# Mutating a nanobody against an acylglycerol kinase family protein

The surface this nanobody covers is an exposed strand and the loop after it, flanked by helices, with hydrophobic side chains set among charged ones. It belongs to an acylglycerol kinase family protein from Parageobacillus toebii. Every structure and outcome here is a computed prediction, and none comes from an assay.

Target sequence: MKLYFIVNPAAKNGRCKKVWKRLEKVLRQKHISYEVFFTEKQGDGKRIARQIIESTSETAAIIAIGGNGTVHEIANGVFPFKHGIVGNIPAGTGNDFSRGIRIPNHPRK

Starting nanobody: QVQLVESGGGLVQAEGSLRLSCLVSGDVNFSSIVGWYRQAPGKQREFVARILGRNITEYADSVRGRFTISKDNSKKTLYLQMGSLQPEDTAVYYCRLYYVDDYWGQGTQVTVSS

In silico complex, binder last:
């Protein structure tokens, strides 16, 4: 399974940028492999997610950090591909990222 | 500190080729969005090409088929192979990295004479 993050660093008055910085520190400490992408404008989430899902046949977890709009864009980019799992990390998430990750329209894992 | 240094610009005849390089230094995730922009005299800076993540590429319509973007992650170097150059390609070419913050090189001049 490949892990991808799509981050809107301006979202939630800059809080999503801070959430990503804390998460990246944990990912590096745990030696977890990932790729990260940052959005600049509306529609980037869909475009980036579509390019990710078309670039691999392996199961891809694509995690939003940017609020509901970012989640919706990513979901629209992944649909109808079945090998894409969409999740999000809310701006209020503390250091327990395993409990903060949400996967809309998919059983929680 | 993150630094981007472009090289490979110069003067070339129309229909010629050039290869630009951008060396990225500092503690940065080179798998984010990296790319090339250009600015001709009297014009706004415009997108040329970029790589998203590992190998997803995007090109401006004006350069598609003539320019090829690539990178070497081990050398932290971004490349732009420019073919079939025309006078309209004359510009200062800038390397860009978008990783949390926006980073730009100082630019390299490309001049295409007819």
């Amino acid at each position: 399974m490949k892990l991808y993050f799509i981050v809107n660093p301006a979202a939630k008055n800059g809080r999503c940028k801070k959430v990503w910085k804390r998460l990246e520190k944990v990912l590096r400490q745990k030696h977890i492999s990932y790729e990260v992408f940052f959005t600049e404008k509306q529609g980037d989430g869909k475009r980036i997610a579509r390019q990710i899902i078309e670039s691999t046949s392996e199961t891809a977890a694509i995690i939003a950090i940017g609020g509901n709009g970012t989640v919706h864009e990513i979901a629209n980019g992944v649909f109808p591909f079945k090998h894409g799992i969409v999740g999000n990390i809310p701006a209020g998430t503390g250091n327990d990222f395993s409990r903060g990750i949400r996967i809309p329209n998919h059983p929680r894992k | 500190q993150v630094q981007l240094v472009e090289s490979g610009g110069g003067l070339v005849q129309a229909e010629g080729s050039l290869r630009l390089s951008c060396l990225v230094s500092g503690d940065v995730n080179f798998s984010s969005i990296v790319g090339w922009y250009r600015q001709a005299p009297g014009k706004q800076r415009e997108f040329v090409a970029r790589i998203l993540g590992r190998n997803i590429t995007e090109y401006a319509d004006s350069v598609r088929g003539r320019f090829t973007i690539s990178k070497d992650n081990s050398k932290k170097t971004l490349y732009l192979q420019m073919g079939s150059l025309q006078p309209e390609d004359t510009a200062v070419y800038y390397c860009r990295l978008y990783y949390v913050d926006d980073y730009w090189g100082q630019g390299t001049q490309v001049t295409v004479s007819s």

Residues are numbered sequentially along each chain, without an antibody numbering scheme. Each mutation is made in the nanobody and compared with the working design, the best up to that point.

## Tyr98 to His

Tyr98 in CDR3 lies against the target's Phe38, Thr39 and Glu40 and hydrogen-bonds to the Thr39 backbone. What does a smaller ring do?

The design ranks about the same, so Tyr stays. His still meets Phe38 and Glu40 and bonds to the Phe38 backbone instead, suggesting that either polar ring can serve.

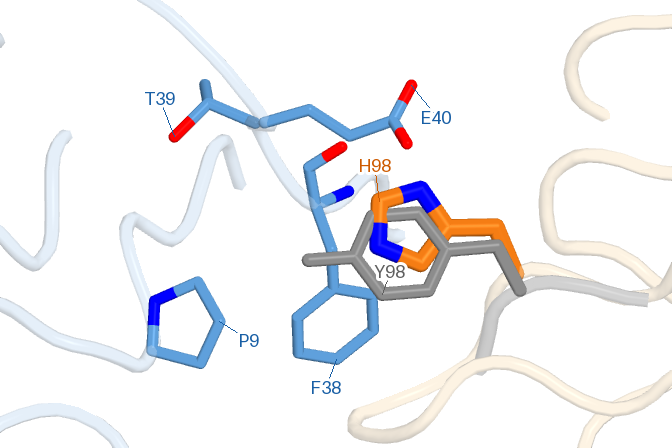
Tyr98 to His beside Pro9, Phe38, Thr39 and Glu40, with the old side chain gray, the new one orange and target residues blue. Here and below, any dashes link polar atoms that lie close in one sampled model; the discussion ignores those that don't recur across predictions.

## Ile56 to Tyr

Ile56 in CDR2 rests on Gln51, Ile52 and Ser55 of a target helix. How does Tyr fare there?

It ranks far better and becomes the working design. Tyr56 lies along the target's Arg47 and hydrogen-bonds to it, while the binder's Ile33 gains contact with Phe38, Thr39 and Glu40. This wider rearrangement may matter as much as the ring itself.

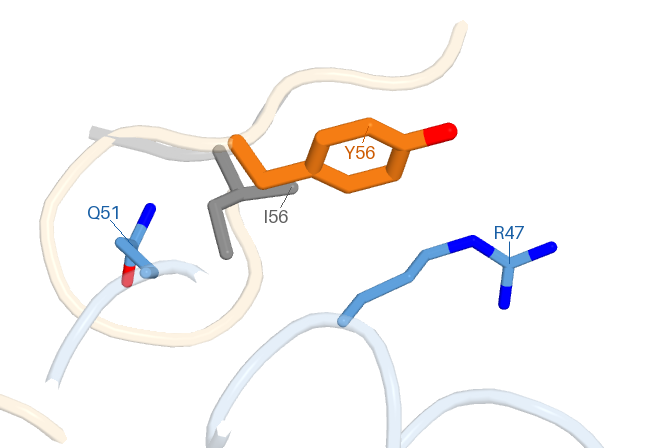
Ile56 to Tyr near target Arg47 and Gln51, with the old binder laid onto the new pose.

## Gly53 to Leu

What happens when Leu replaces Gly53, a CDR2 residue that only grazes the target's Phe37, Ile48 and Gln51?

The result ranks far worse. Leu contacts those same residues, but the binder's Ile33 loses Phe38 and Thr39, and its Arg54 loses Phe37. The added bulk probably keeps its neighbors from settling.

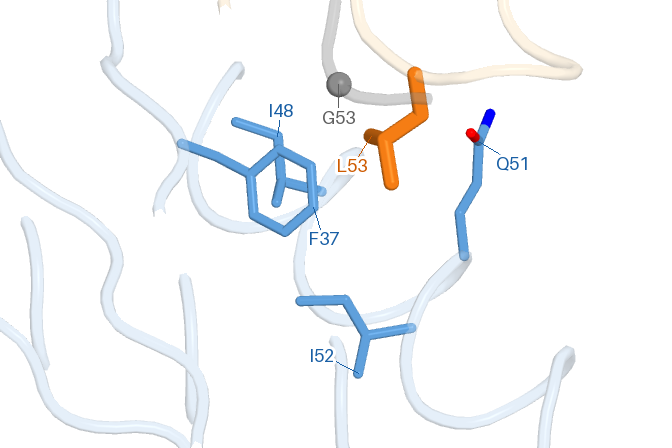
Gly53 to Leu among target Phe37, Ile48, Gln51 and Ile52.

## Val100 to Ala

Val100 in CDR3 touches the target's Lys17, Lys21 and Phe38. What comes of trimming it to Ala?

This design ranks better, and Ala100 is carried forward. Ala keeps Lys17 and Phe38, the binder's Tyr99 now presses against target Glu24, and binder Arg50 no longer sits near the like-charged target Arg47. A smaller residue may let the loop seat more comfortably.

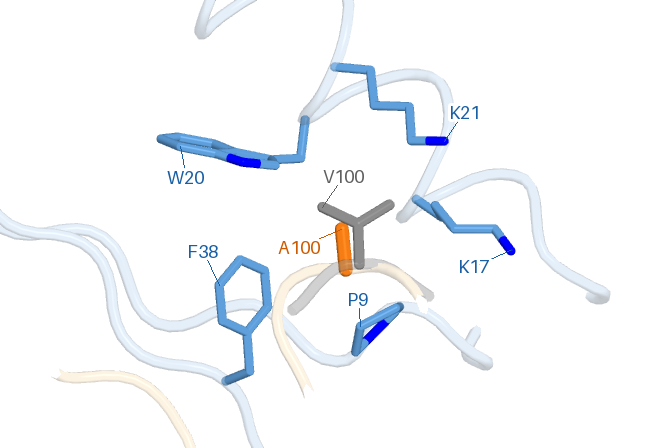
Val100 to Ala with target Pro9, Lys17, Trp20, Lys21 and Phe38.

## Tyr99 to Ile

Tyr99 in CDR3 hydrogen-bonds to the target's Glu24 and lies against it, Val36 and Phe38. How does a purely hydrophobic Ile compare?

Ile ranks worse. Only the Phe38 contact survives, probably because Ile has neither the reach nor the hydroxyl to engage Glu24.

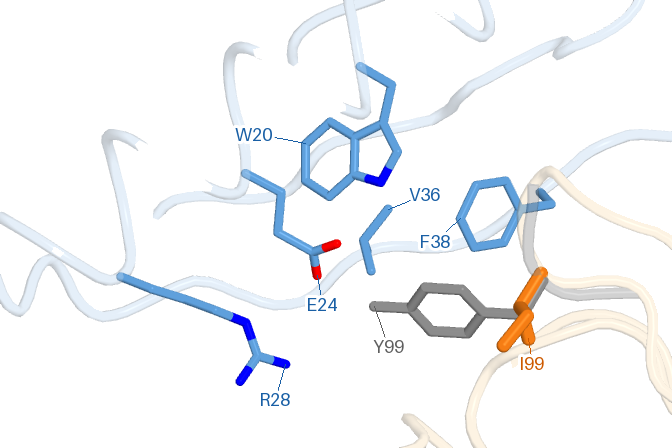
Tyr99 to Ile facing target Trp20, Glu24, Arg28, Val36 and Phe38.

## Arg96 to Lys

Arg96 in CDR3 forms a salt bridge with the target's Glu40. Is Lys, with the same charge, interchangeable?

The swap ranks far worse. The salt bridge persists, although binder Tyr56 loses its hydrogen bond to target Arg47. The contacts hardly explain so large a drop; arginine's broad, flat tip may fix a geometry that Lys cannot.

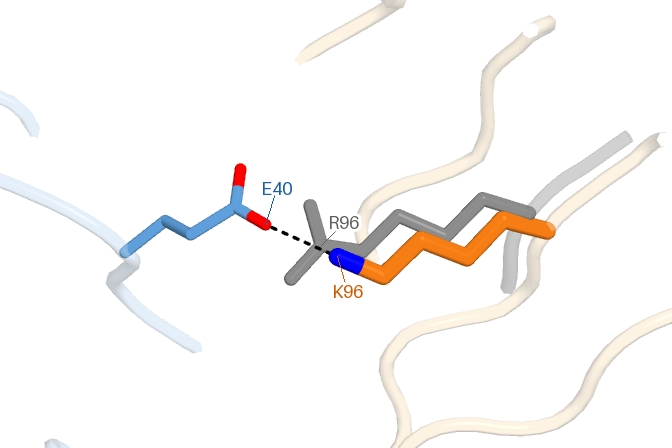
Arg96 to Lys opposite target Glu40.

## Asn29 to Leu

Asn29 in CDR1 only brushes the target's Val36. Does changing it to Leu matter?

It ranks better, and Leu29 joins the working design. Leu makes no lasting target contact, but binder Phe30 now meets Glu35 and Phe37, and binder Ser31 meets Val36. The benefit seems indirect, through a reshaped CDR1, and comes despite a lost salt bridge between binder Asp27 and target Arg28.

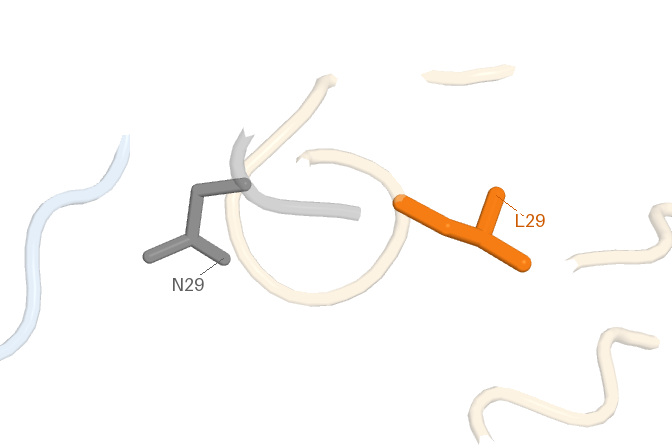
Asn29 to Leu, with the old binder laid onto the new pose and no target residue close enough to draw.

## Tyr99 to Gln

Tyr99 still spans the target's Glu24, Val36 and Phe38. What about Gln, which can also donate hydrogen bonds?

The design ranks worse. Gln touches only Phe38, and the binder's Phe30 loses Glu35 and Phe37. Polarity alone seems insufficient without the ring's length and surface.

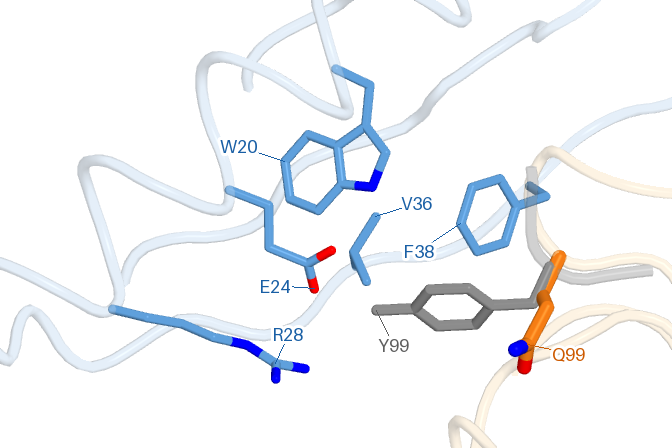
Tyr99 to Gln near target Trp20, Glu24, Arg28, Val36 and Phe38.

## Tyr56 to Pro

Tyr56 leans on the target's Arg47 and hydrogen-bonds to it. What does Pro do in its place?

Pro ranks worse. It contacts target Gln51 instead, while binder Arg54 and Asn55 lose their hydrogen bonds to that residue. Proline's constrained backbone may distort the CDR2 turn.

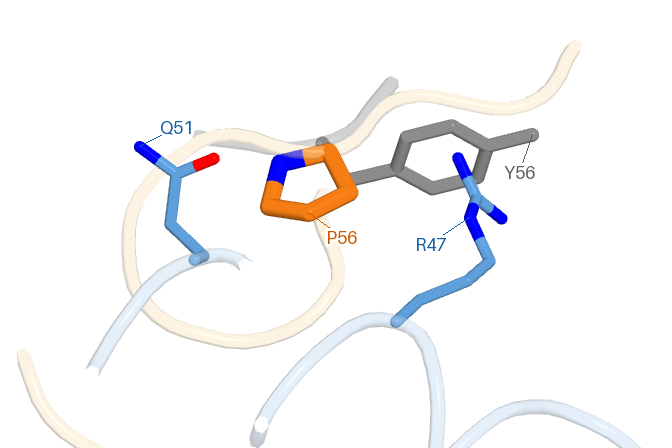
Tyr56 to Pro beside target Arg47 and Gln51.

## Arg96 to Gly

What follows if Arg96, the partner of the target's Glu40, becomes Gly?

That design ranks far worse. The prediction finds no reliable placement for the binder, so its contacts cannot be read. Together with the Lys result, this suggests that both the charge and the shape of Arg matter.

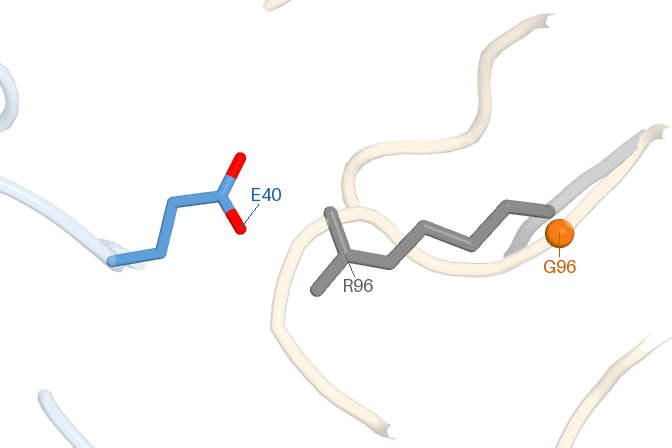
Arg96 to Gly near target Glu40, with the variant laid onto the earlier design's pose.

## Ile33 to Asn

Ile33 in CDR1 nestles against the target's Phe38, Thr39 and Glu40. How does a polar residue of similar size perform?

Asn ranks worse. It hydrogen-bonds to Glu40 but gives up the snug fit, and binder Phe30 and Ser31 lose packing against the target strand. Hydrophobic bulk here probably steadies CDR1.

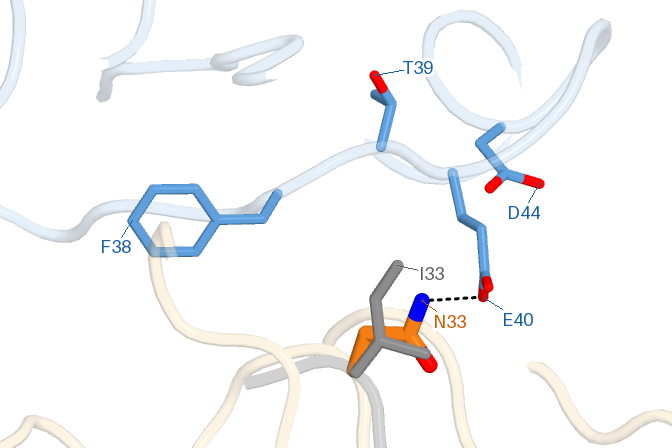
Ile33 to Asn with target Phe38, Thr39, Glu40 and Asp44.

## Asn55 to Gln

Asn55 in CDR2 hydrogen-bonds to the target's Gln51. What is the effect of lengthening it to Gln?

The ranking is essentially unchanged, and Asn stays. Gln only skims Gln51, so this hydrogen bond appears to contribute little.

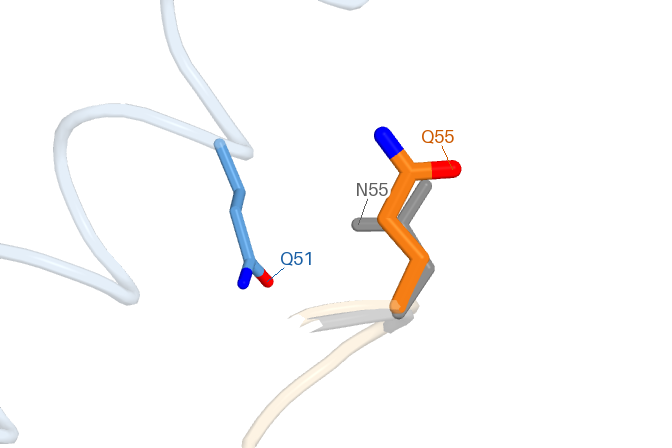
Asn55 to Gln next to target Gln51.

## Ser31 to Lys

Ser31 in CDR1 touches the target's Val36 and hydrogen-bonds to its backbone. How does a long, charged Lys compare?

It ranks worse. Lys still touches Val36 but loses the bond and brings positive charge near target Arg28, while binder Phe30 slips off the strand. Both repulsion and size may contribute.

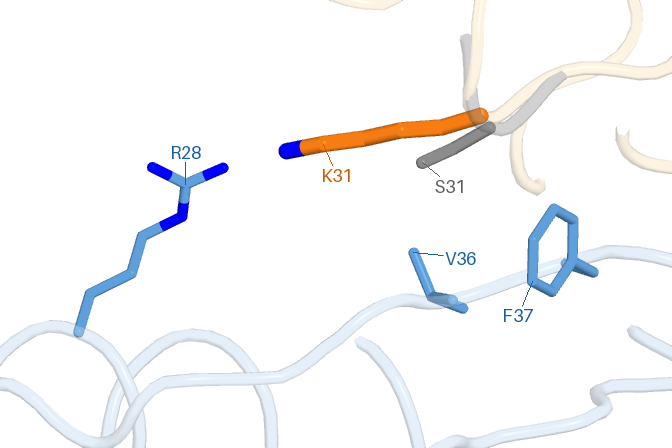
Ser31 to Lys near target Arg28, Val36 and Phe37.

## Tyr56 to Ile

Tyr56 engages the target's Arg47. What happens if the original Ile returns, now alongside Ala100 and Leu29?

The two rank about level, and Tyr is kept. Ile contacts target Arg47, Ile48 and Gln51, a different set from its starting one. Tyrosine's earlier advantage therefore seems to depend on context, and hydrophobic contact may now substitute for its hydrogen bond.

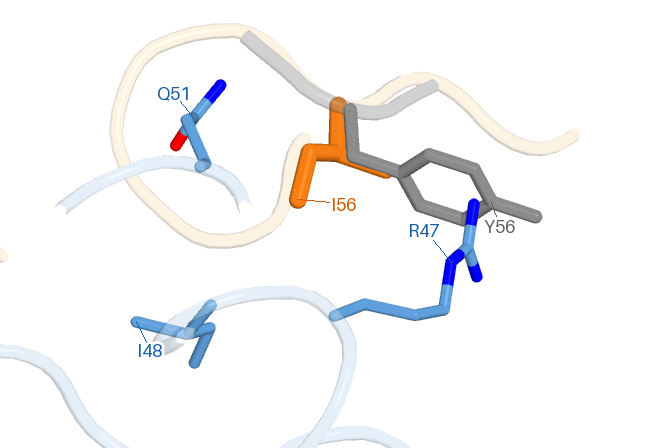
Tyr56 to Ile against target Arg47, Ile48 and Gln51.

## Tyr99 to Ile, with Leu29 present

Tyr99 keeps its contacts with the target's Glu24, Val36 and Phe38. Does Ile behave differently now that CDR1 has changed?

This time it ranks far worse. Ile again holds only Phe38, and binder Glu58 comes near the like-charged target Asp44. The missing reach to Glu24 and Val36 is still the likely cause, though the steeper drop is not clearly explained.

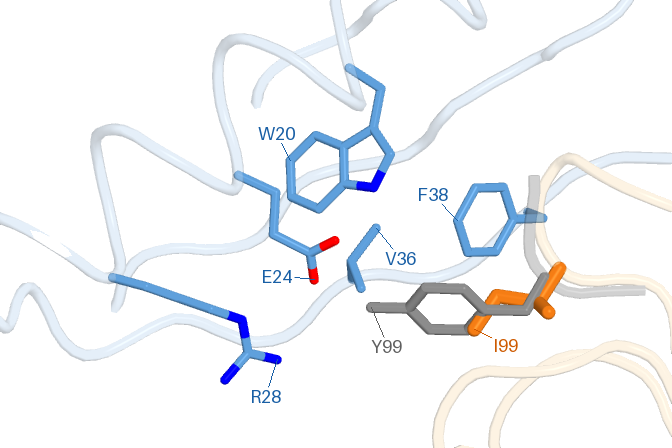
Tyr99 to Ile in the Leu29 design, with target Trp20, Glu24, Arg28, Val36 and Phe38.

## Tyr99 to Ser

Tyr99 offers its hydroxyl to the target's Glu24 and its ring to Val36 and Phe38. What about Ser, a hydroxyl without the ring?

Ser ranks far worse. It touches only Phe38, and binder Ser31 loses its bond to the Val36 backbone. A hydroxyl this close to the main chain presumably cannot reach Glu24.

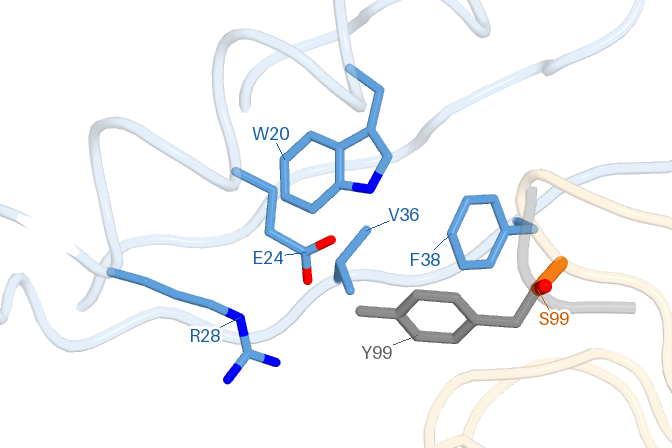
Tyr99 to Ser opposite target Trp20, Glu24, Arg28, Val36 and Phe38.

## Tyr99 to Asn

And how does Asn do at Tyr99's place between the target's Glu24, Val36 and Phe38?

The mutation ranks worse. Asn retains Phe38 alone, while binder Phe30 loses Glu35 and Phe37 and binder Ser31 loses its backbone bond. Like the other replacements, it seems too small to bridge helix and strand.

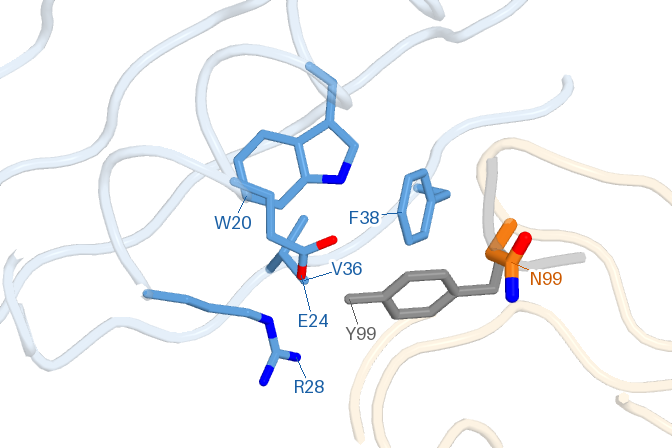
Tyr99 to Asn beside target Trp20, Glu24, Arg28, Val36 and Phe38.

## Tyr56 to Asn

Tyr56 both covers and hydrogen-bonds to the target's Arg47. What does a short amide make of that position?

It ranks worse. Asn touches Arg47 without bonding to it. Binder Glu58 nears target Asp44, but it also does so with Ile56, so the likelier cause is the loss of nonpolar surface that Tyr and Ile both supply.

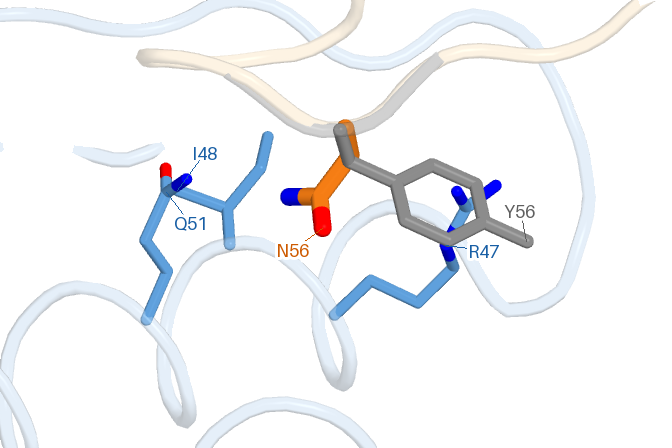
Tyr56 to Asn near target Arg47, Ile48 and Gln51.

## The best design and what the target wants

The best design carries Ile56 to Tyr, Val100 to Ala and Asn29 to Leu. It ranks far better than the start, and its interface is predicted with confidence.

Final nanobody: QVQLVESGGGLVQAEGSLRLSCLVSGDVLFSSIVGWYRQAPGKQREFVARILGRNYTEYADSVRGRFTISKDNSKKTLYLQMGSLQPEDTAVYYCRLYYADDYWGQGTQVTVSS

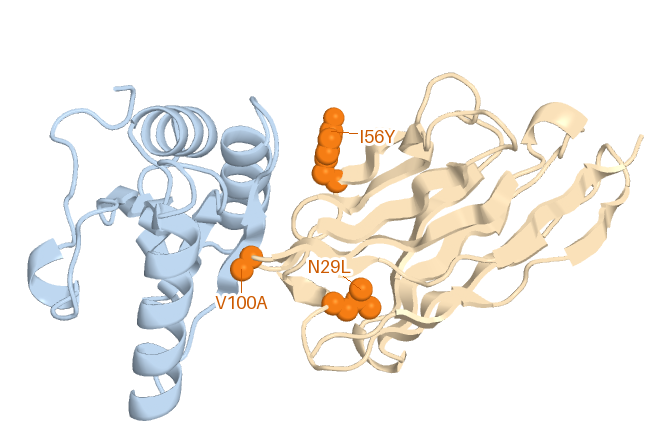
The final complex, with the target pale blue, the binder pale orange and the side chains that differ from the start as orange spheres.

The predictions favor a binder that covers the target from Glu35 to Glu40 and reaches the helices on both sides. Binder Arg96 pairs with target Glu40, and binder Tyr99 spans Glu24, Val36 and Phe38; every replacement tried at either position ranks worse. In CDR1, a small polar residue at 31 and a hydrophobic one at 33 suit the strand, while Leu29 appears to help Phe30 lie against it. Binder position 56 favors Tyr or Ile against target Arg47, and position 100 favors the small Ala. Positions 55 and 98 tolerate the conservative changes tried.

The predictions disfavor bulk at binder position 53, Pro or Asn at 56, Asn at 33, and Lys at 31 near target Arg28. They also caution against treating Lys as equivalent to Arg at binder position 96, even when the salt bridge survives.